User: An arginine on a loop of this peptidase inhibitor from Pseudonocardiaceae stands out at the site where a 75-residue minibinder sits. What do changes to the binder teach about that surface?

Target: MRHISRVTKPVVVAALGLAGALGATAPASAQSAPAAAYNCTPGYFCMYSGWKGGGHRCQYRDNTPNTADACSFIRAGEPVRSVWNGTGKTATYYTNTNYHHRVGSTKPGHGGNLQGDYQIRSIKF

Starting binder: QQQQLLQELRRLLNKYGNGKDEFTDKQIRAVMFRSPQVYRHYRRLKRRAREKFAAGGDKYTKHEILDAFQEVLEQ

Here is the predicted structure of the unmutated complex.
């Protein structure tokens, strides 16, 4: 946000100022918990075998018709307990391969625990 | 407390959801309205779901609804 800078005119203003570096104090935005709390690789959608980003992690950034190909906990039959979307696109996920049976979705910069006991077997961006 | 309310919403979705896996805003409200303790959270749940999930065809899955509800209860 461009802060609302009603530069007071005196301030002191001008002439005093430029070398007085205005520290860039960007205000914090009201965002969801950051990807760092989940340890999700930036630019990826991450899914976890544990709660709140715990357990084993598998990650994807492209349409994935079968998550088991690159995810050992899926091959082991474990459910997905939590997710984080570090991509810039909404992730839609399905319990069946090839984008069948939509179970949920997550917008960029969001994530959390999944209320269920299911695997994610395909993902579309 | 939170777990009881979460389980109550799950029960209501199962009992009054007509076997559906996906629900519109109106259907969610109608299901939640059956319990005052659950319904008091409807507007916050709706807001959270819109923030987090795709609005694909104005429907949310049962799992998305429960995920949003748990987050509302944790506030």

Reply: That is the target's Arg102, which forms salt bridges with the binder's Glu22 and Glu64. The site continues along strands and loops to Tyr118. All structures and binding effects here are computed, not measured. Each mutant is compared with the template, the best design so far. Residues numbered above 75 are the target's, and the rest are the binder's unless marked.

User: Lys52, in helix 3, touches His110 and hydrogen-bonds to the backbones of Lys107 and Gly111. Glu64, in helix 4, also contacts Gly104 and hydrogen-bonds to Ser105. What about Lys52 to Tyr with Glu64 to Thr?

Reply: Predicted affinity falls sharply, and no reliable complex emerges. Threonine cannot replace the salt bridge and tyrosine may be too bulky, but their effects cannot be separated.

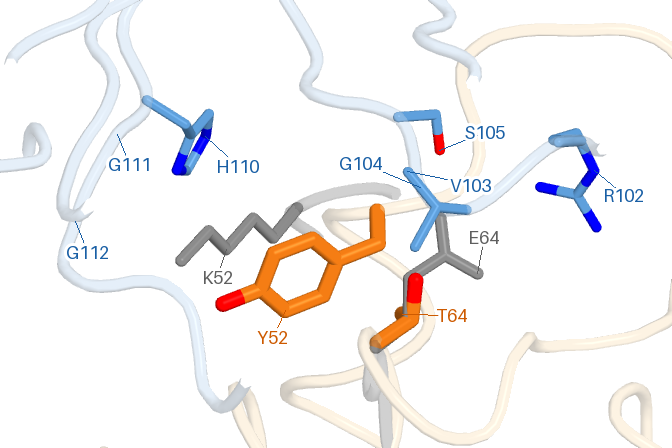
Lys52 to Tyr and Glu64 to Thr near Arg102 and His110, with old side chains gray, new ones orange and target residues blue. Only one of the repeated predictions is pictured each time, with dashes for its possible hydrogen bonds; some don't hold up in repeat predictions, and the text doesn't count them.

User: Loop residue Phe53 only grazes Ser105 and Lys107. What if Phe53 to Leu accompanies Lys52 to Glu?

Reply: Predicted affinity is much lower, with the binder's placement uncertain. Either change could be responsible.

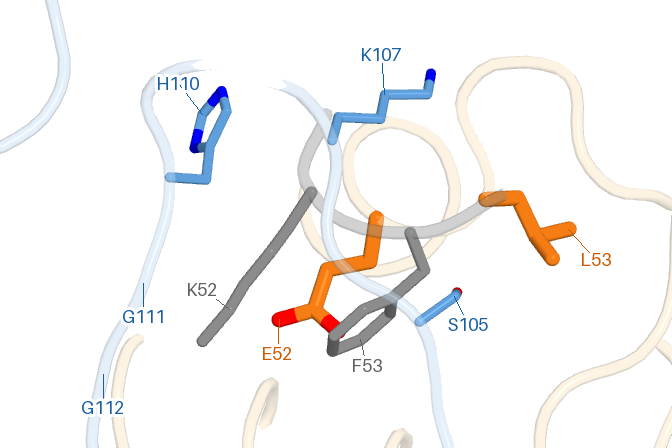
Lys52 to Glu and Phe53 to Leu near Lys107 and His110.

User: And Phe53 to Leu alone?

Reply: That suffices for a steep fall in predicted affinity, again without a dependable pose. Its faint target contacts don't explain this; the ring may support the binder's own loop.

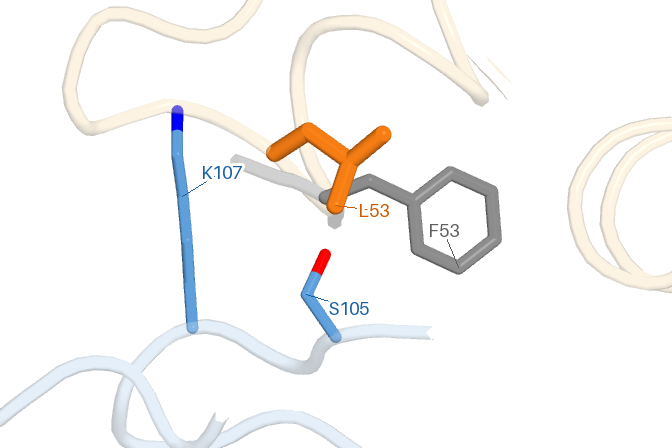
Phe53 to Leu beside Ser105 and Lys107.

User: Ala54, in that loop, hydrogen-bonds through its backbone to Ser105. Asp67, in helix 4, lies against Leu114 and Gln115, bonding to the latter's backbone. What about Ala54 to Asp with Asp67 to Gln?

Reply: Predicted affinity rises, and this mutant becomes the template. Asp54 keeps the backbone bond. Gln67 lies along Asn113, Leu114 and Gln115 and bonds to the Asn113 backbone, while Arg10 gains a hydrogen bond to Gln115. Glutamine's longer reach may help, though neither change is tested alone.

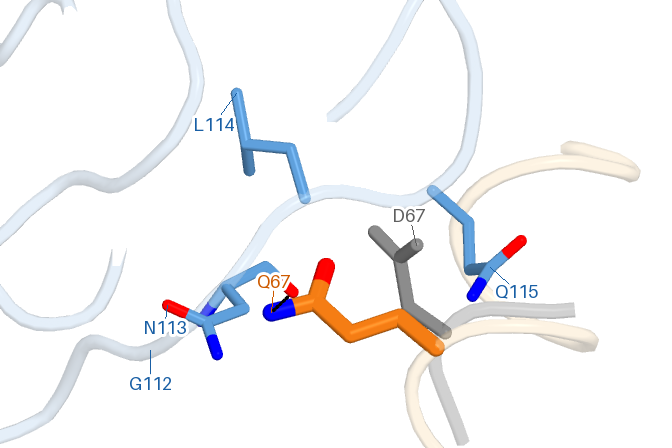
Asp67 to Gln beside Asn113, Leu114 and Gln115.

User: Suppose Arg10 to Lys, at that helix 1 contact, comes with Glu64 to Met, at the Arg102 salt bridge.

Reply: Predicted affinity falls a long way, and no pose is convincing. Methionine has glutamate's reach without its charge, a plausible cause, though shorter Lys10 might also miss Gln115.

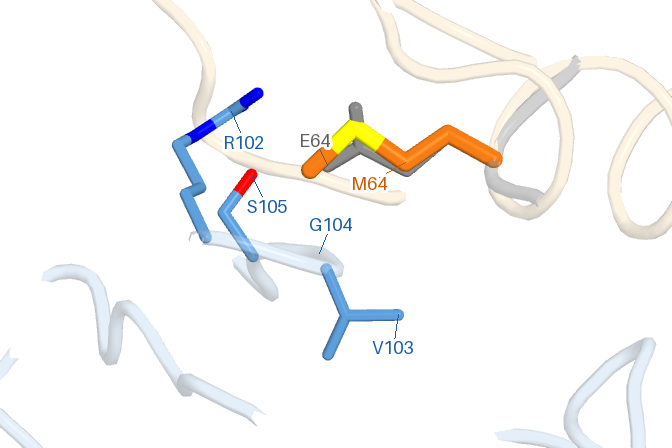
Glu64 to Met near Arg102 and Ser105.

User: Phe53 now makes a backbone hydrogen bond to Lys107. His63, in helix 4, touches Val103 and Tyr118 and bonds to the Gln115 backbone. How do Phe53 to Arg and His63 to Pro fare?

Reply: The pair has far lower predicted affinity and no trustworthy placement. Proline could distort the helix, and losing the ring at 53 is already suspect.

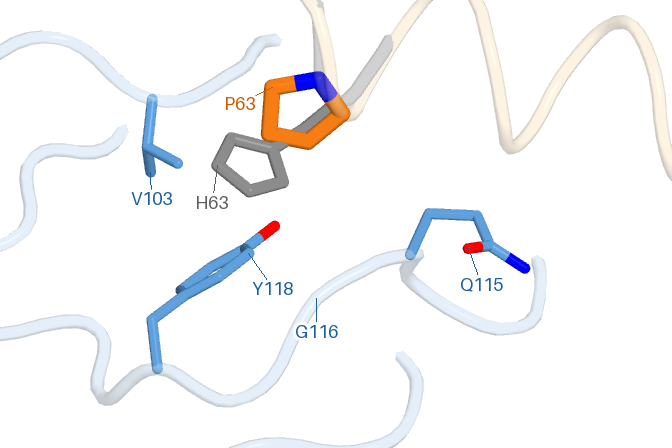
His63 to Pro near Val103, Gln115 and Tyr118.

User: What about Lys52 to Thr with Phe53 to Ser, in the stretch facing Lys107 and His110?

Reply: Predicted affinity falls heavily, leaving the pose unresolved. That fits a need for Phe53, without clearing threonine.

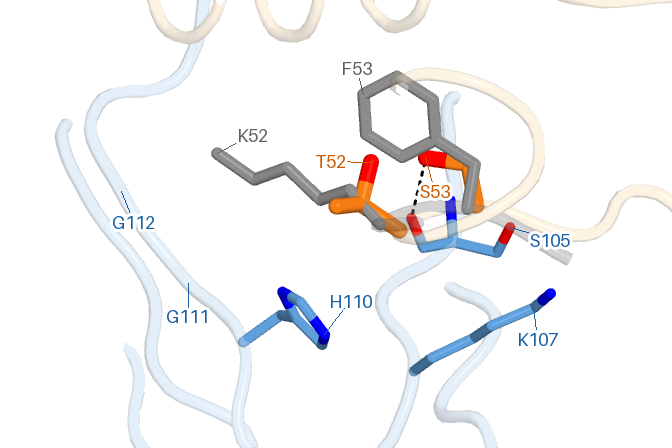
Lys52 to Thr and Phe53 to Ser near Lys107 and His110.

User: And just Lys52 to Val, beside His110 and Gly111?

Reply: Predicted affinity is about the same, so the template stays. Val52 keeps the backbone bond to Lys107 and the His110 contact. It loses Gly111, and Gln67 packs less extensively. Lysine's charge appears dispensable.

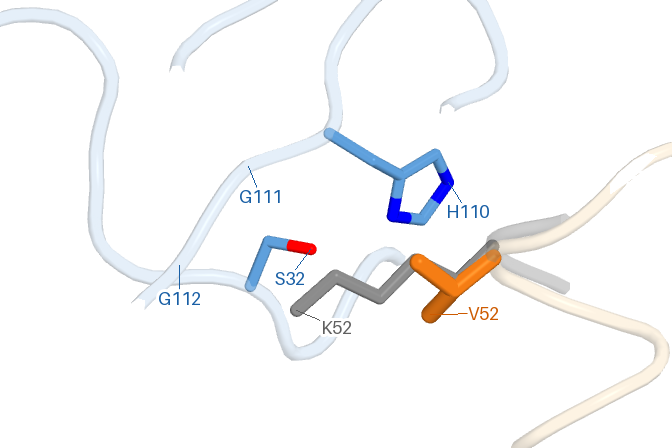
Lys52 to Val near His110 and Gly111.

User: What does Lys52 to Phe do at the same spot?

Reply: Predicted affinity is far lower. The binder adopts a different pose, with Phe52 against the target's Trp51 and Asn113 and its backbone bonded to Asn113. The original position may not accommodate a large ring.

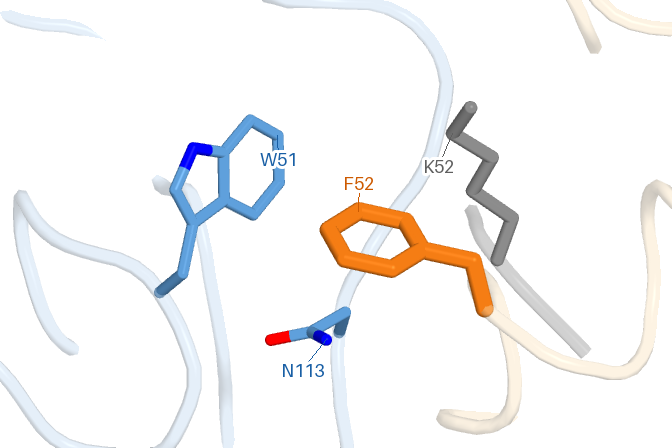
Lys52 to Phe with the target's Trp51 and Asn113.

User: Glu51, in helix 3, bonds through its backbone to His110, and loop residue Ala55 brushes Lys107. What about Glu51 to Asp, Phe53 to Thr and Ala55 to Gln?

Reply: There is a large fall in predicted affinity and no credible complex. Replacing Phe53 may be enough, so this says little about the other two.

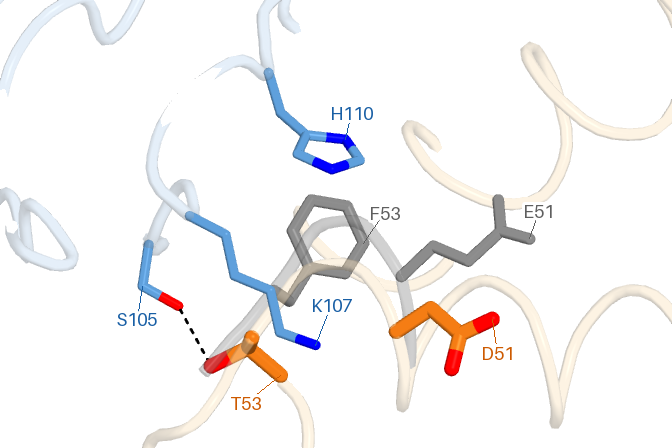
Glu51 to Asp and Phe53 to Thr near Lys107 and His110.

User: Lys15, in helix 1, has no lasting target contact. In helix 4, Gln67 reaches Asn113 and Gln70 hydrogen-bonds to Gln115. What about Lys15 to Ser, Gln67 to Asn and Gln70 to Glu?

Reply: Predicted affinity ends up much lower. Ser15 stays out of contact and Glu70 keeps its bond. Asn67 loses Asn113 and bonds to the Gln115 backbone, as aspartate did. Shortening may matter, but so might the altered charges.

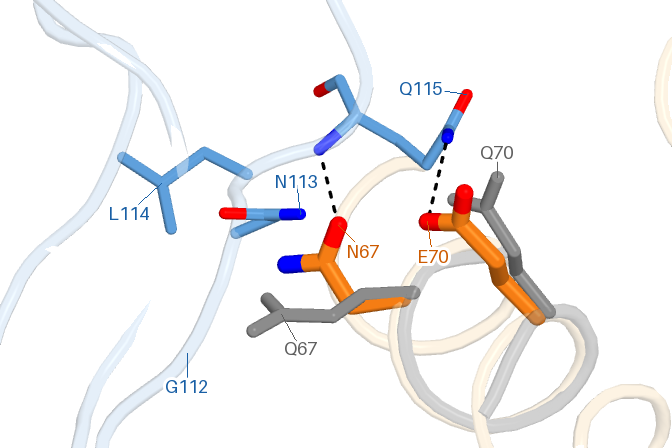
Gln67 to Asn and Gln70 to Glu near Asn113 and Gln115.

User: Arg50, in helix 3, makes a backbone hydrogen bond to Lys107. What happens with Arg50 to Glu?

Reply: Predicted affinity is higher, and Glu50 joins the template. The backbone bond persists and Gln67 stops packing against Asn113, so contacts don't explain the gain. Less positive charge may suit a surface bearing Arg102 and Lys107.

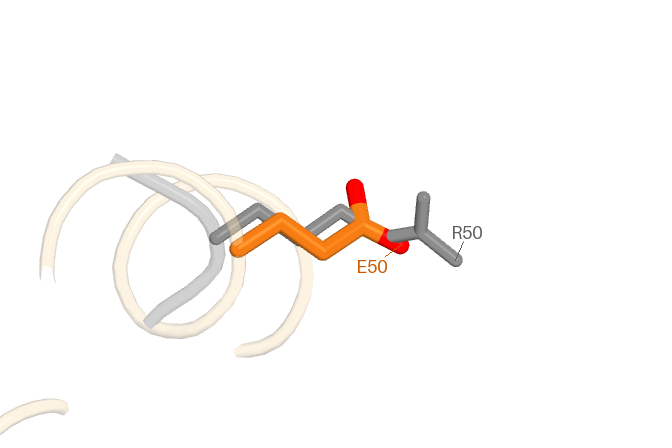
Arg50 to Glu, with no target residue close enough to draw.

User: What about Lys52 to Val, by His110, with Glu64 to Lys, by Arg102?

Reply: Predicted affinity falls steeply, and the binder finds no clear placement. Since valine was tolerated earlier, the likely cause is Lys64, which puts a positive charge against arginine.

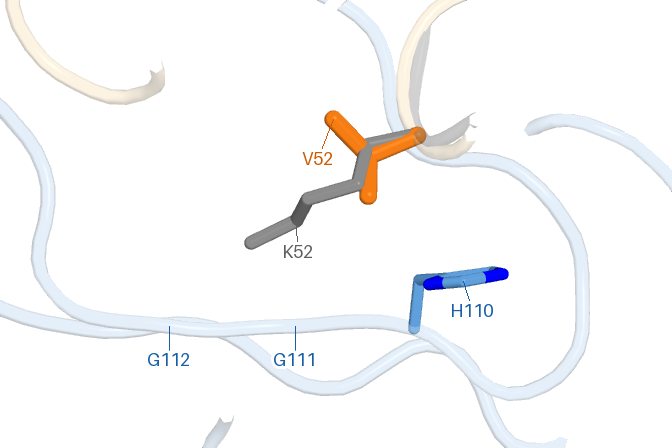
Lys52 to Val beside His110, Gly111 and Gly112.

User: Asp54 now touches Thr90 as well as Ser105, and loop residue Lys59 bonds through its backbone to Arg102. How about Asp54 to Arg with Lys59 to Arg?

Reply: This mutant has much lower predicted affinity and an uncertain pose. Charge reversal near Lys107 seems a likelier cause than the conservative change at 59.

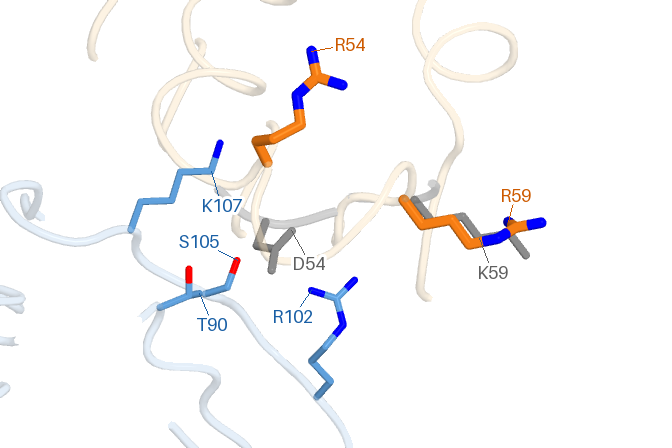
Asp54 to Arg and Lys59 to Arg near Thr90, Arg102 and Lys107.

User: Loop residue Thr61 rests on Arg102 and Val103 and hydrogen-bonds to the Val103 backbone. What if Thr61 to Val joins Arg10 to Val and Lys52 to Ser?

Reply: Predicted affinity falls far, with no dependable complex. Neither valine can make its predecessor's side-chain hydrogen bond, and serine offers His110 less surface. Any could contribute.

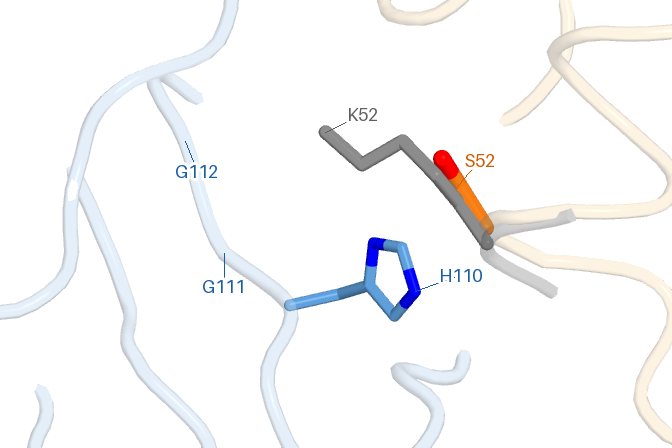
Lys52 to Ser near His110 and Gly111.

User: Loop residue Gly56 skims Arg102, and His63 lies against Val103, Gln115 and Tyr118. What about Lys52 to Val, Gly56 to Val and His63 to Asn?

Reply: Predicted affinity rises, and all three enter the template. Val52 still touches His110, and Val56 packs against Arg102. Asn63 fits among Val103, Leu114 and Tyr118, bonding to the Gln115 backbone, where Arg10 now bonds too. Asp54 gains a hydrogen bond to Thr90 and a salt bridge with Lys107. Val52 alone made little difference earlier, so the gain probably involves 56, 63 or both.

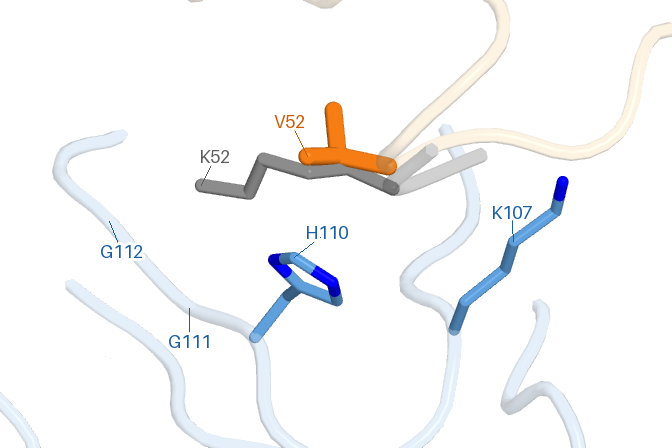
Lys52 to Val near Lys107 and His110.

User: In helix 4, Leu66 leans on Gln115 and Glu71 grazes Gly111 and Gly112. What do Leu66 to Phe and Glu71 to Leu do?

Reply: Predicted affinity is considerably lower. Phe66 still meets Gln115, but Leu71 has no stable contact and the pose shifts, separating Glu51 from His110 and Asn63 from Leu114. The larger ring might displace the helix, though the lost acid could also matter.

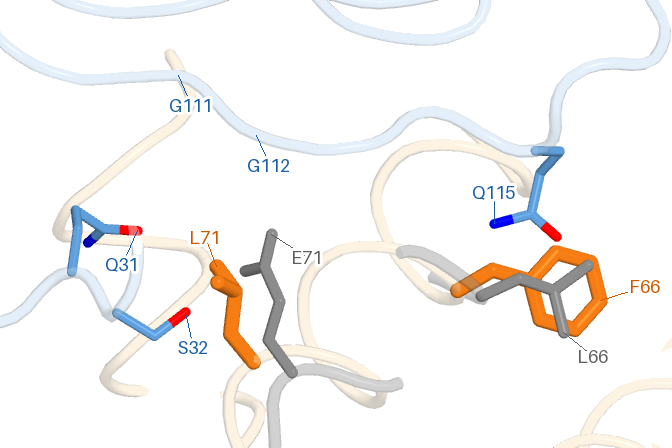
Leu66 to Phe and Glu71 to Leu near Gly111, Gly112 and Gln115.

User: Loop residues Glu22 and Val56 both meet Arg102. What about Glu22 to Tyr, Val56 to Ala and, beside Gln115, Leu66 to Gln?

Reply: Predicted affinity falls markedly. Tyr22 touches Arg102 and bonds to its backbone, and Ala56 and Gln66 keep their partners. However, the salt bridge from 22 is gone, as are Asp54's bonds to Thr90 and Lys107. Weaker charge pairing may be the reason.

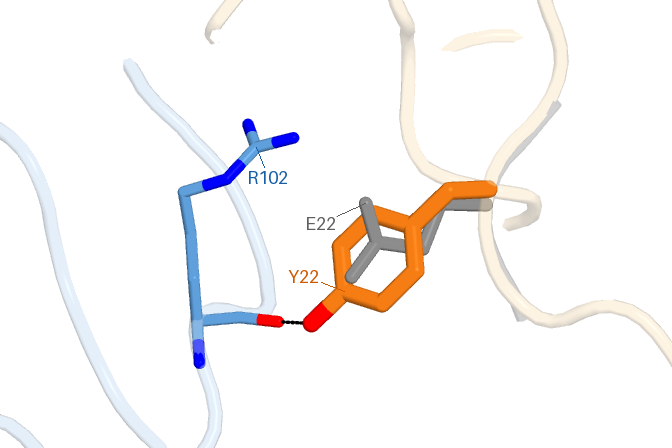
Glu22 to Tyr beside Arg102.

User: And Thr61 to Ile, at the Val103 backbone bond?

Reply: Predicted affinity is lower. Ile61 still packs against Arg102 and Val103 but lacks a hydroxyl for that bond. Despite some new contacts elsewhere, Glu22 and Asp54 lose their salt bridges, suggesting that threonine helps position the surrounding loops.

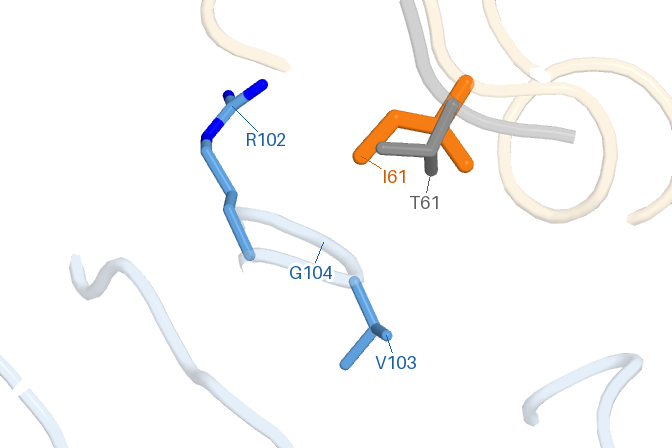
Thr61 to Ile near Arg102, Val103 and Gly104.

User: Which design comes out best overall?

Reply: The one carrying Arg50 to Glu, Lys52 to Val, Ala54 to Asp, Gly56 to Val, His63 to Asn and Asp67 to Gln. Its predicted affinity is far higher than the starting binder's, and its interface is modelled with confidence.

Final binder: QQQQLLQELRRLLNKYGNGKDEFTDKQIRAVMFRSPQVYRHYRRLKRRAEEVFDAVGDKYTKNEILQAFQEVLEQ

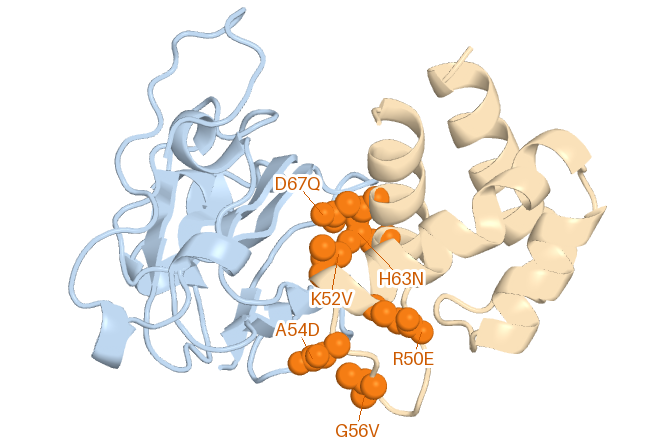
The final complex, with the target pale blue, the binder pale orange and changed side chains as orange spheres.

User: So what does this target want from a binder?

Reply: The predictions favor acids around its positive residues: Glu22 and Glu64 at Arg102, Asp54 at Lys107, and glutamate over arginine at 50. They also favor polar side chains that bond to exposed backbone, with Thr61 at Val103, Glu64 at Ser105, and Asn63 and Arg10 at Gln115. Modest nonpolar groups supply packing, with Val52 on His110, Val56 on Arg102 and Leu66 on Gln115. Glutamine appears to suit 67, though it ends up touching only Gly112. Many of these preferences rest on combined changes.

Single changes argue against leucine in place of Phe53, a phenylalanine ring at 52 and isoleucine in place of Thr61. Less directly, the predictions discourage positive charge at 54 or 64 and proline at 63.